# Varying an antibody Fv against the doublecortin domain of DCDC2

The target is a doublecortin domain of human doublecortin domain-containing protein 2 (DCDC2): CTIFLIANGDLINPASRLLIPRKTLNQWDHVLQMVTEKITLRSGAVHRLYTLEGKLVESGAELENGQFYVAVGRDKFKKLPYS

The starting antibody Fv is: VH: EVQLVESGGGLVQPGGSLRLSCAASGFTSISGSMNWVRQAPGKGLEWVGEIEKLSKKITTHYAESVKGRFTISRDDSKNSLYLQMNSLKTEDTAVYYCARFALLSGRPSSPEEKIAPWGQGTTVTVSS VL: DIVMTQTPLSLSVTPGQPASISCKSSQSKDDPYGNDFINWVLQKPGQSPQRLIYEASKRDSGVPDRFSGSGSGTDFTLKISRVEAEDVGVYYCMQLSPLTTFGQGTKLEIK

The predicted pose of the binder on its target:
Amino acid sequence: CTIFLIANGDLINPASRLLIPRKTLNQWDHVLQMVTEKITLRSGAVHRLYTLEGKLVESGAELENGQFYVAVGRDKFKKLPYS
Amino acid sequence: EVQLVESGGGLVQPGGSLRLSCAASGFTSISGSMNWVRQAPGKGLEWVGEIEKLSKKITTHYAESVKGRFTISRDDSKNSLYLQMNSLKTEDTAVYYCARFALLSGRPSSPEEKIAPWGQGTTVTVSS
Amino acid sequence: DIVMTQTPLSLSVTPGQPASISCKSSQSKDDPYGNDFINWVLQKPGQSPQRLIYEASKRDSGVPDRFSGSGSGTDFTLKISRVEAEDVGVYYCMQLSPLTTFGQGTKLEIK
């Protein structure tokens, strides 16, 4: 599964592409580890993924190939016109 | 059974140093947010700081009252975390707890991600 | 820095009666998932703290169902439907986002 990642609150930098192996999608903590390695947040680790509309993604089964997600640490999700 | 056990507390003079340890057992590995919390005599709980490991990234954060004087570290080979306390002040006198805070990240992958134990505490007295 | 303000700071309850503890956050948890960072902790006399409630409303393992948590935004509540003698101690609300802070504590005593 390939996803595109945007740092929470970032309207400037282009999205980062991440390939998630199928067997890793069953282990949400491992998905978040891969996202944390890919996306730099000032707060540190990525704890949550949101859709652009602000819906929390709770498992790898909810990830859709080619879709965009906002990577969030412990800060509040910022609903912005991400692109 | 999951347990956290603190040690290293004692009596120290102002300006001195002390190193606290927290040994974890019953974990396959220490994960999530590991924290030091203190409680001065007759007072409430005060967060001291955390060390968090997710993937290869390790981050630390500290309360303003201890920043620059206290350092949290971890040793994964011993399943332990440490609090190095320097330039101690009388207001640092407290029982010091180590605790795991389970941070929510969607549906947890394992039962270990949900656990949030506290240790029994170790007493630090800073007095001349 | 986020301040968690508990009321009351002290509570004296007849056994079998309900108890309610309020916790207010200085910053709104109006993110629909902000409740995930709200916990309640009990420190019984002479003991270390223990988690009672996580995600604002979920009971920890072994916690009796007479304990319930609720709330959102800035306002969170812990309720005990029927207080028992073993419930004495100090109750703290805490929040984990962005960094951890505790309320001042509410001491529960039996009348």

Numbering is sequential along each chain. Antibody residues are marked heavy or light, and all others belong to the target.

The site includes a basic patch, R48, R74 and K76, which meets acidic residues from both antibody chains. Heavy CDR-H2 lies against helix residues Q33, T36 and E37, heavy CDR-H3 reaches W28, D29, H47 and E58, and light CDR-L1 covers Y50 and L56.

All structures and binding effects here are computed and would need checking by experiment. Each candidate is made from, and compared with, the best design so far, called the parent.

## 1. Heavy L54D and light Y33H

Heavy L54D with light Y33H is predicted to be harmless, with no gain. The aspartate keeps leucine's contacts with Q33, T36 and A45 and adds a hydrogen bond to T36. The histidine still covers Y50 and L56, trading a bond to the L56 backbone for bonds to R48 and Y50. Ties like this leave the parent in place.

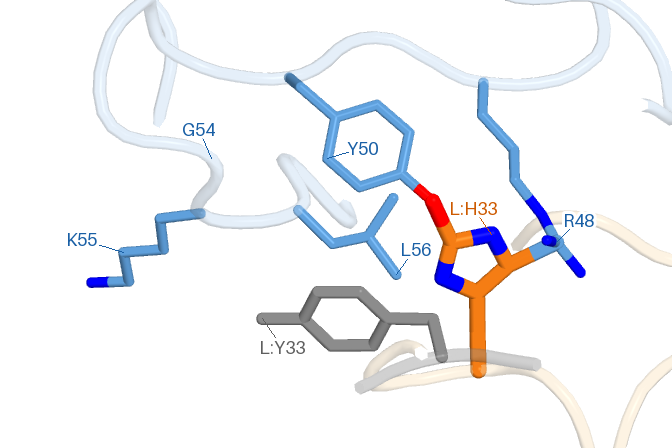
Light Y33H is shown with the old side chain gray, the new one orange, and target residues including R48, Y50 and L56 blue. These views use one predicted model apiece and draw its polar contacts as dashes; the text counts only contacts that most of the models share.

## 2. Heavy E50Q and L103E

With heavy E50Q and L103E, predicted affinity is about the same. The salt bridge from heavy 50 to R74 becomes a hydrogen bond, while heavy 103 gives up packing against H47 and R74 to form its own bridge to R74. Moving the charge may balance the loss.

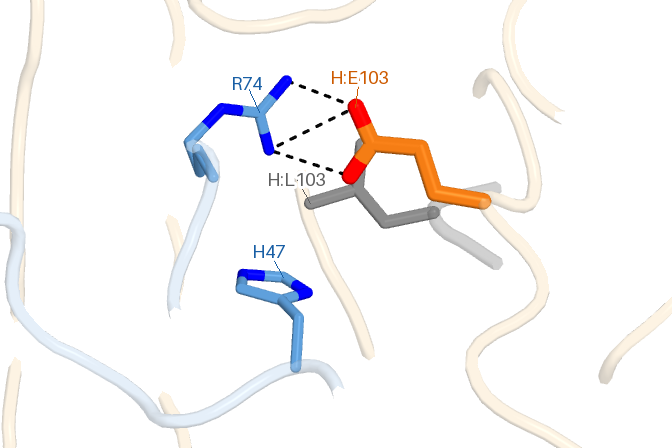
Heavy L103E is shown beside target H47 and R74.

## 3. Heavy L104W

Heavy L104W leaves computed binding level. This CDR-H3 leucine only grazes R48, whereas tryptophan lies against L32, A45, V46 and H47. Losses elsewhere, including the salt bridge from light D30 to K76, may offset the added packing.

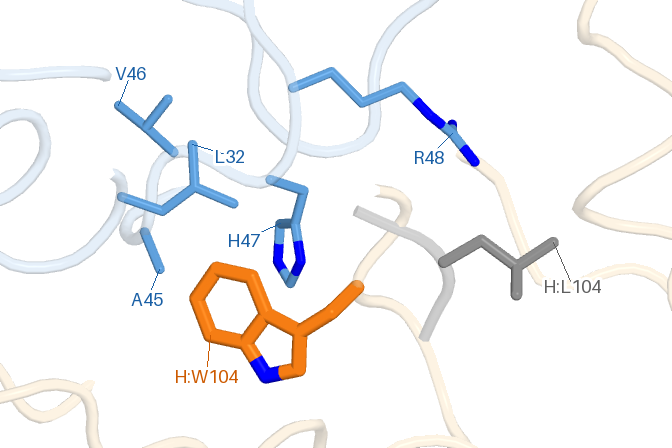
Heavy L104W is shown with target L32, A45, V46, H47 and R48.

## 4. Heavy E52Q and light L96Q

Predicted affinity holds steady with heavy E52Q and light L96Q. Heavy 52 loses its hydrogen bond to H47 and salt bridge to R74, while light 96 stays at the fringe of R74. The antibody shifts, and new bonds from heavy K57 to T40 and the E37 backbone may compensate.

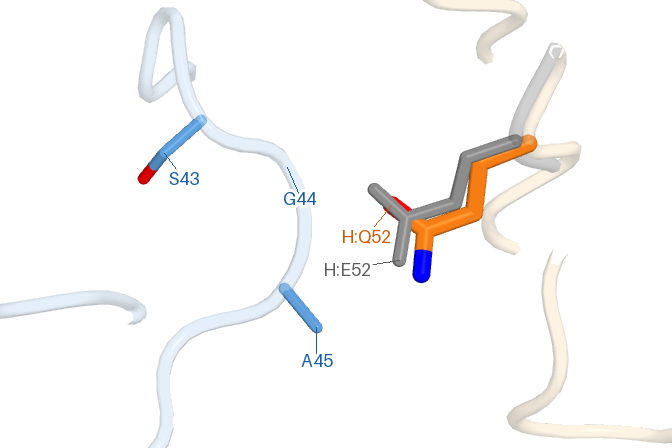
Heavy E52Q is shown near target S43, G44 and A45, with the old antibody overlaid on the new pose.

## 5. Light Y33H

Light Y33H alone is predicted to be harmless. Histidine keeps the backbone hydrogen bond to R48 and the packing on L56, but loses Y50 and the bond to the L56 backbone. A smaller ring apparently suffices here.

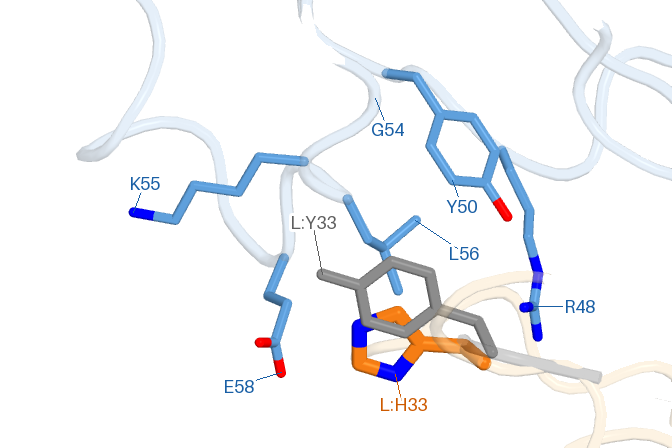
Light Y33H is shown among target R48, Y50, L56 and E58.

## 6. Heavy L104T

Computed binding hardly moves with heavy L104T. Like leucine, threonine only brushes R48. Since both larger and smaller side chains are tolerated, this position seems to matter little in this parent.

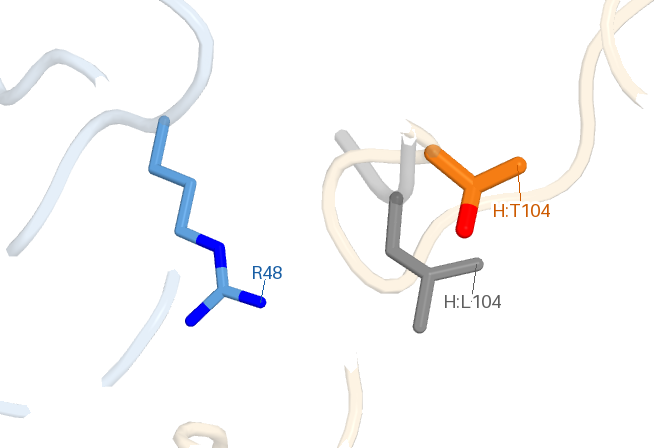
Heavy L104T is shown next to target R48.

## 7. Heavy S55Q and light D36Y

Heavy S55Q with light D36Y leaves predicted affinity essentially unchanged. Glutamine still touches E37 but loses serine's hydrogen bond to it and its contact with Q33. Tyrosine replaces a salt bridge to R48 with a hydrogen bond to E58. The contacts do not make clear why these losses cost so little.

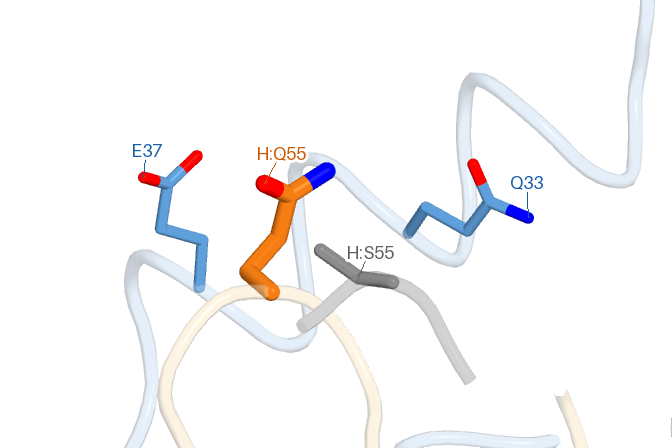
Heavy S55Q is shown with target Q33 and E37.

## 8. Heavy K57V and P108D

Predicted affinity rises sharply with heavy K57V and P108D. In CDR-H2, valine gives up lysine's hydrogen bond to the T36 backbone and rests against both T36 and G44. In CDR-H3, proline has no lasting target contact, whereas aspartate forms a backbone-to-backbone hydrogen bond with W28.

Replacing proline frees a backbone NH and may let the loop settle, while compact valine may suit the surface by G44. Neither change is tested alone, so they share the credit. This candidate becomes the parent.

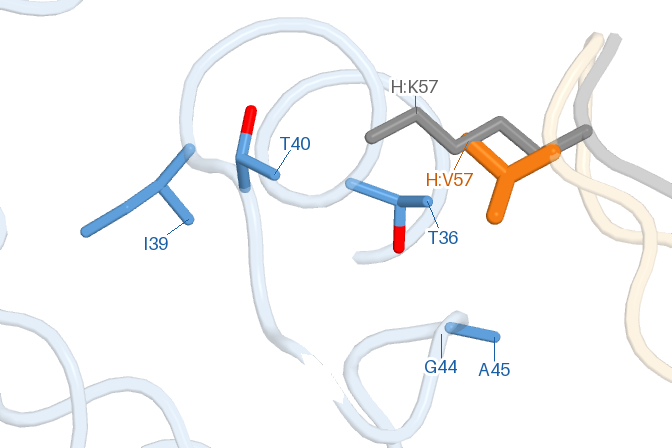
Heavy K57V is shown with target T36, T40, G44 and A45.

## 9. Heavy V57Y and L103Y

Heavy V57Y with L103Y is predicted to be very harmful. Tyrosine at heavy 57 keeps T36 but loses G44, while tyrosine at heavy 103 keeps H47 and adds bonds to R48 and R74. Heavy E52, L54 and H61 all lose packing, suggesting that the added bulk unsettles CDR-H2.

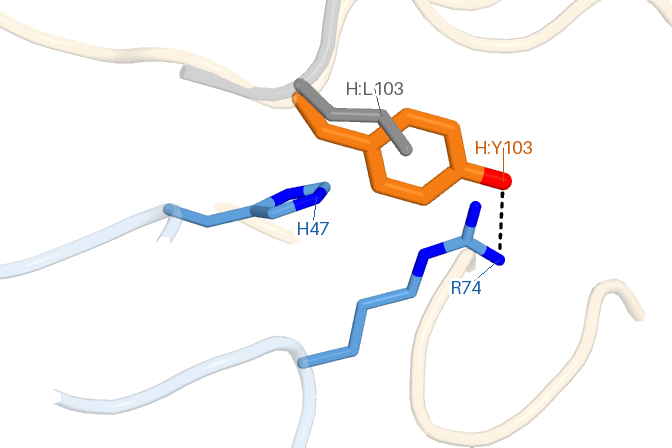
Heavy L103Y is shown beside target H47 and R74.

## 10. Heavy S55H

Computed binding goes down steeply with heavy S55H. Histidine touches and hydrogen-bonds to E37 just as serine does, so local contacts do not explain the drop. Heavy E52 loses packing on H47 and heavy V57 on G44, hinting at a displaced loop. Size alone is a doubtful cause, since glutamine is tolerated in candidate 7, albeit in another background.

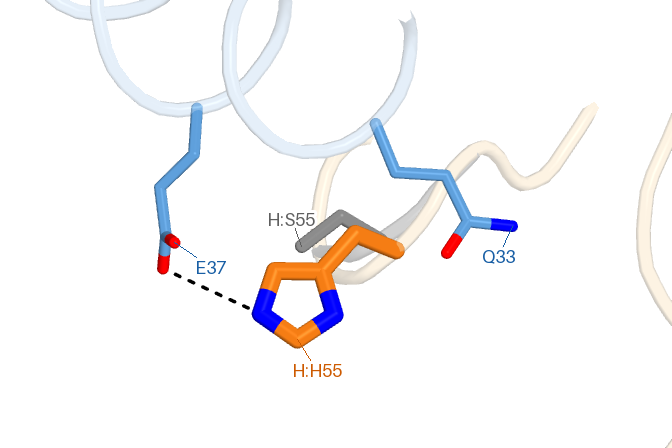
Heavy S55H is shown with target Q33 and E37.

## 11. Heavy E50W and D108M

With heavy E50W and D108M, predicted affinity is much lower. Tryptophan lies against R74 but cannot replace the salt bridge, and methionine touches S59 while the backbone bond to W28 disappears. Either loss could be responsible.

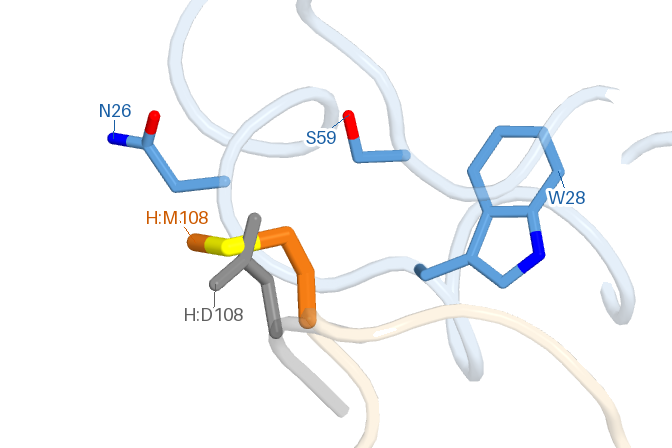
Heavy D108M is shown near target N26, W28 and S59.

## 12. Heavy R107H and D108T

Predicted affinity falls a long way with heavy R107H and D108T. Histidine keeps the backbone bond to E58 but loses arginine's salt bridges to E58 and E62, as expected of a shorter, mostly neutral side chain. Threonine touches D29 and lacks the W28 bond. Methionine lacks it too, so simply avoiding proline at heavy 108 seems insufficient to form it.

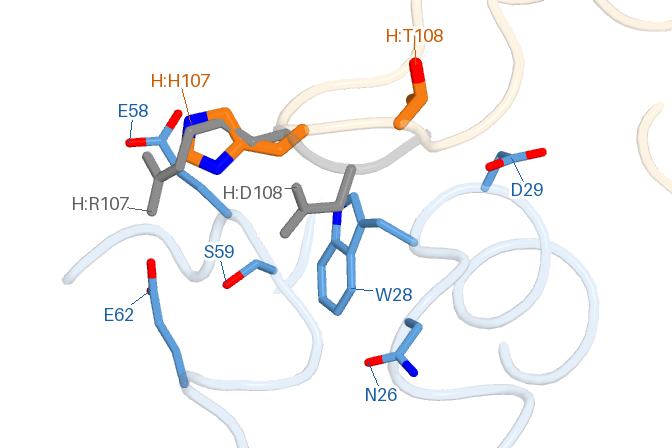
Heavy R107H and D108T are shown with target W28, D29, E58 and E62.

## 13. Light F37W

Light F37W is predicted to be harmless but no better, and the parent stays. Phenylalanine rests on R48, while the larger indole also reaches H47 and R74. Heavy E52 loses its salt bridge to R74 and heavy S105 its backbone bond with H47, which may cancel the benefit.

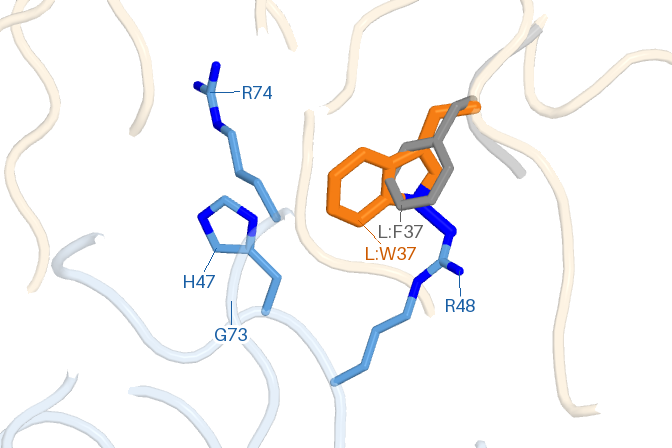
Light F37W is shown among target H47, R48, G73 and R74.

## 14. Light D31Y and Y33L

Light D31Y with Y33L is predicted to be harmful. Light 31 exchanges a salt bridge to R48 for packing on K76. Leucine at light 33 scarcely reaches the target, giving up tyrosine's hydrogen bonds and its fit against Y50, K55 and L56. The missing charge and the missing ring may both contribute.

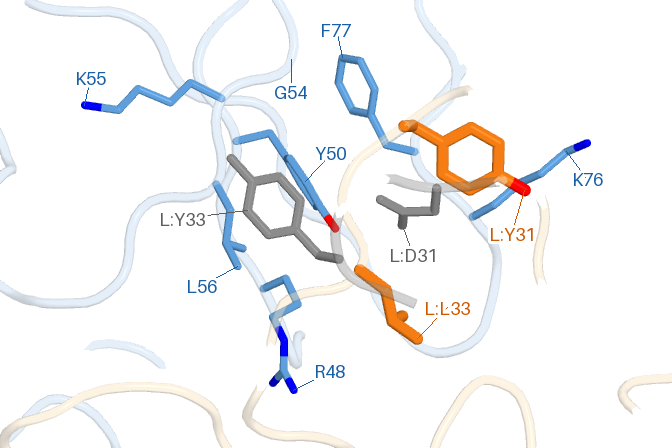
Light Y33L and D31Y are shown with target R48, Y50, L56 and K76.

## 15. Light N35Q and F37W

Computed binding goes up with light N35Q and F37W. Tryptophan extends phenylalanine's packing from R48 to R74, which also gains contacts from heavy L103 and the light L96 backbone. Light 35 makes no stable target contact before or after.

Because light F37W alone is neutral in the same parent, the glutamine appears to matter, perhaps by shaping CDR-L1. Whether it needs the tryptophan is untested. Both changes pass into the new parent.

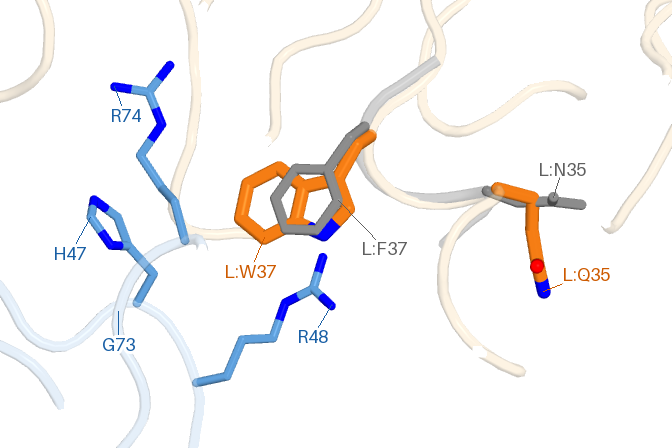
Light F37W and N35Q are shown with target H47, R48, G73 and R74.

## 16. Light W37E

Predicted affinity is lower with light W37E. Glutamate forms a salt bridge to R48 but loses the ring's packing on R48 and R74. Arginines offer flat surfaces as well as charge, and an aromatic side chain seems the better partner here.

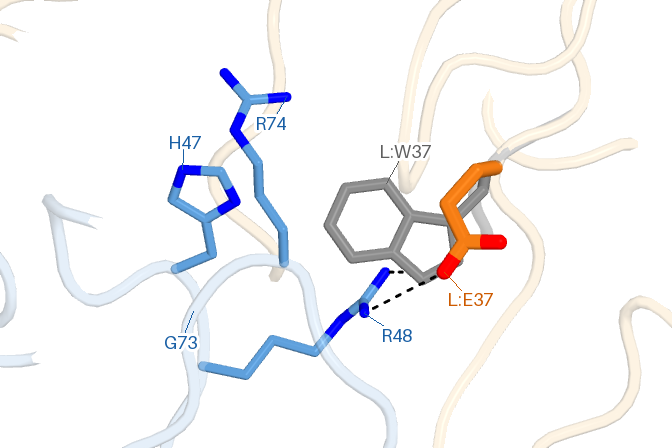
Light W37E is shown beside target H47, R48, G73 and R74.

## 17. Heavy L54T and light Y33T

Computed binding goes far down with heavy L54T and light Y33T. Heavy 54 keeps Q33 and T36 but loses A45. Light 33 still touches L56 but loses Y50 and the bond to the L56 backbone. Together with the histidine and leucine variants, this suggests that light 33 needs a ring, though neither removal of the ring is tested alone.

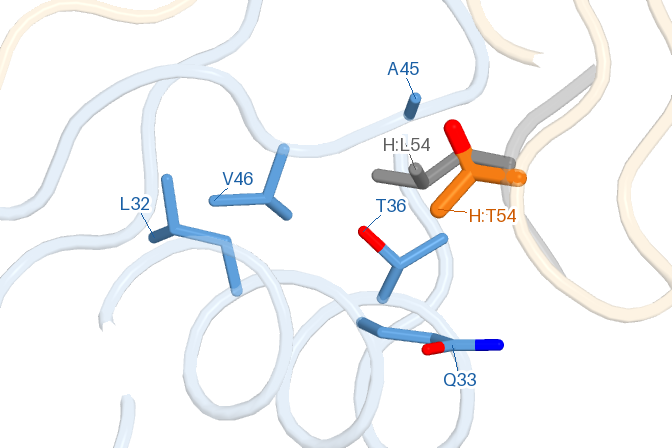
Heavy L54T is shown with target Q33, T36 and A45.

## 18. Light S97Q

Light S97Q is predicted to be slightly helpful. This CDR-L3 serine hydrogen-bonds to the R74 backbone. Glutamine keeps that bond, adds another to the D75 backbone and lies against R74, probably thanks to its longer reach. The change is kept.

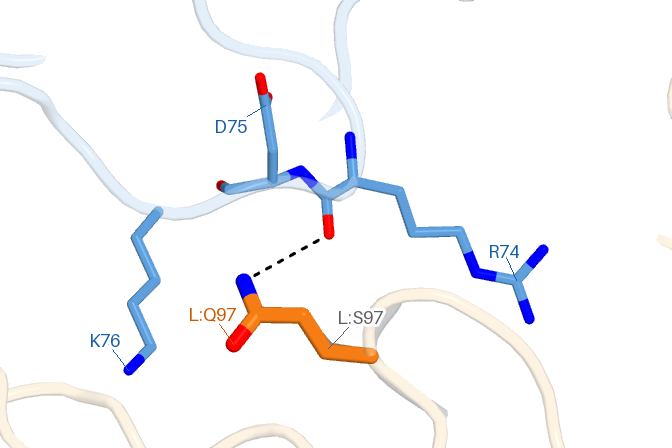
Light S97Q is shown with target R74, D75 and K76.

## The resulting design and what the target wants

Candidate 18 is the best overall, carrying heavy K57V and P108D with light N35Q, F37W and S97Q. Its predicted affinity is far higher than the starting design's, and its interface is modelled with confidence.

Its sequence is: VH: EVQLVESGGGLVQPGGSLRLSCAASGFTSISGSMNWVRQAPGKGLEWVGEIEKLSKVITTHYAESVKGRFTISRDDSKNSLYLQMNSLKTEDTAVYYCARFALLSGRDSSPEEKIAPWGQGTTVTVSS VL: DIVMTQTPLSLSVTPGQPASISCKSSQSKDDPYGQDWINWVLQKPGQSPQRLIYEASKRDSGVPDRFSGSGSGTDFTLKISRVEAEDVGVYYCMQLQPLTTFGQGTKLEIK

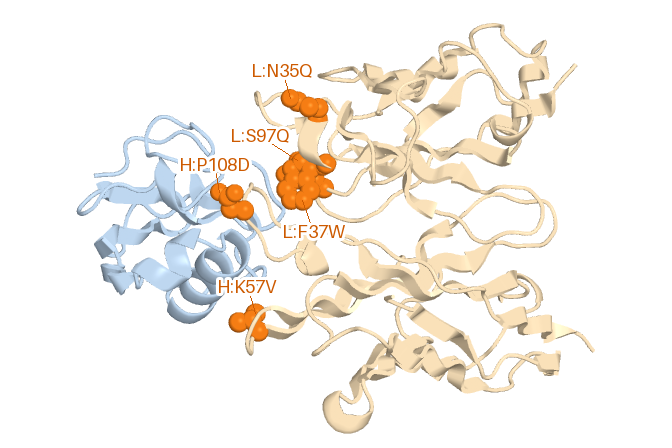
The whole complex is shown with the target pale blue, the antibody pale orange and side chains that differ from the start as orange spheres.

At the basic patch, the predictions favor a mix of charge and packing: an acid facing R74, as at heavy 50, an aromatic ring at light 37 against R48 and R74, and glutamine at light 97 reaching the backbone of R74 and D75. Nearby, they favor a ring at light 33 over L56, and glutamine at light 35 alongside light W37.

Across the rest of the site, they favor compact valine at heavy 57 against T36 and G44, paired with aspartate at heavy 108 bonding through its backbone to W28. They also support keeping serine at heavy 55 by E37 and arginine at heavy 107 by E58 and E62.

The clearest things to avoid are histidine at heavy 55 and glutamate at light 37, each predicted to be harmful alone. Paired changes argue less directly against bulky rings at heavy 50, 57 and 103 or light 31, against replacing heavy R107 or D108, and against removing the ring at light 33. Throughout, a new contact has to be weighed against those lost elsewhere.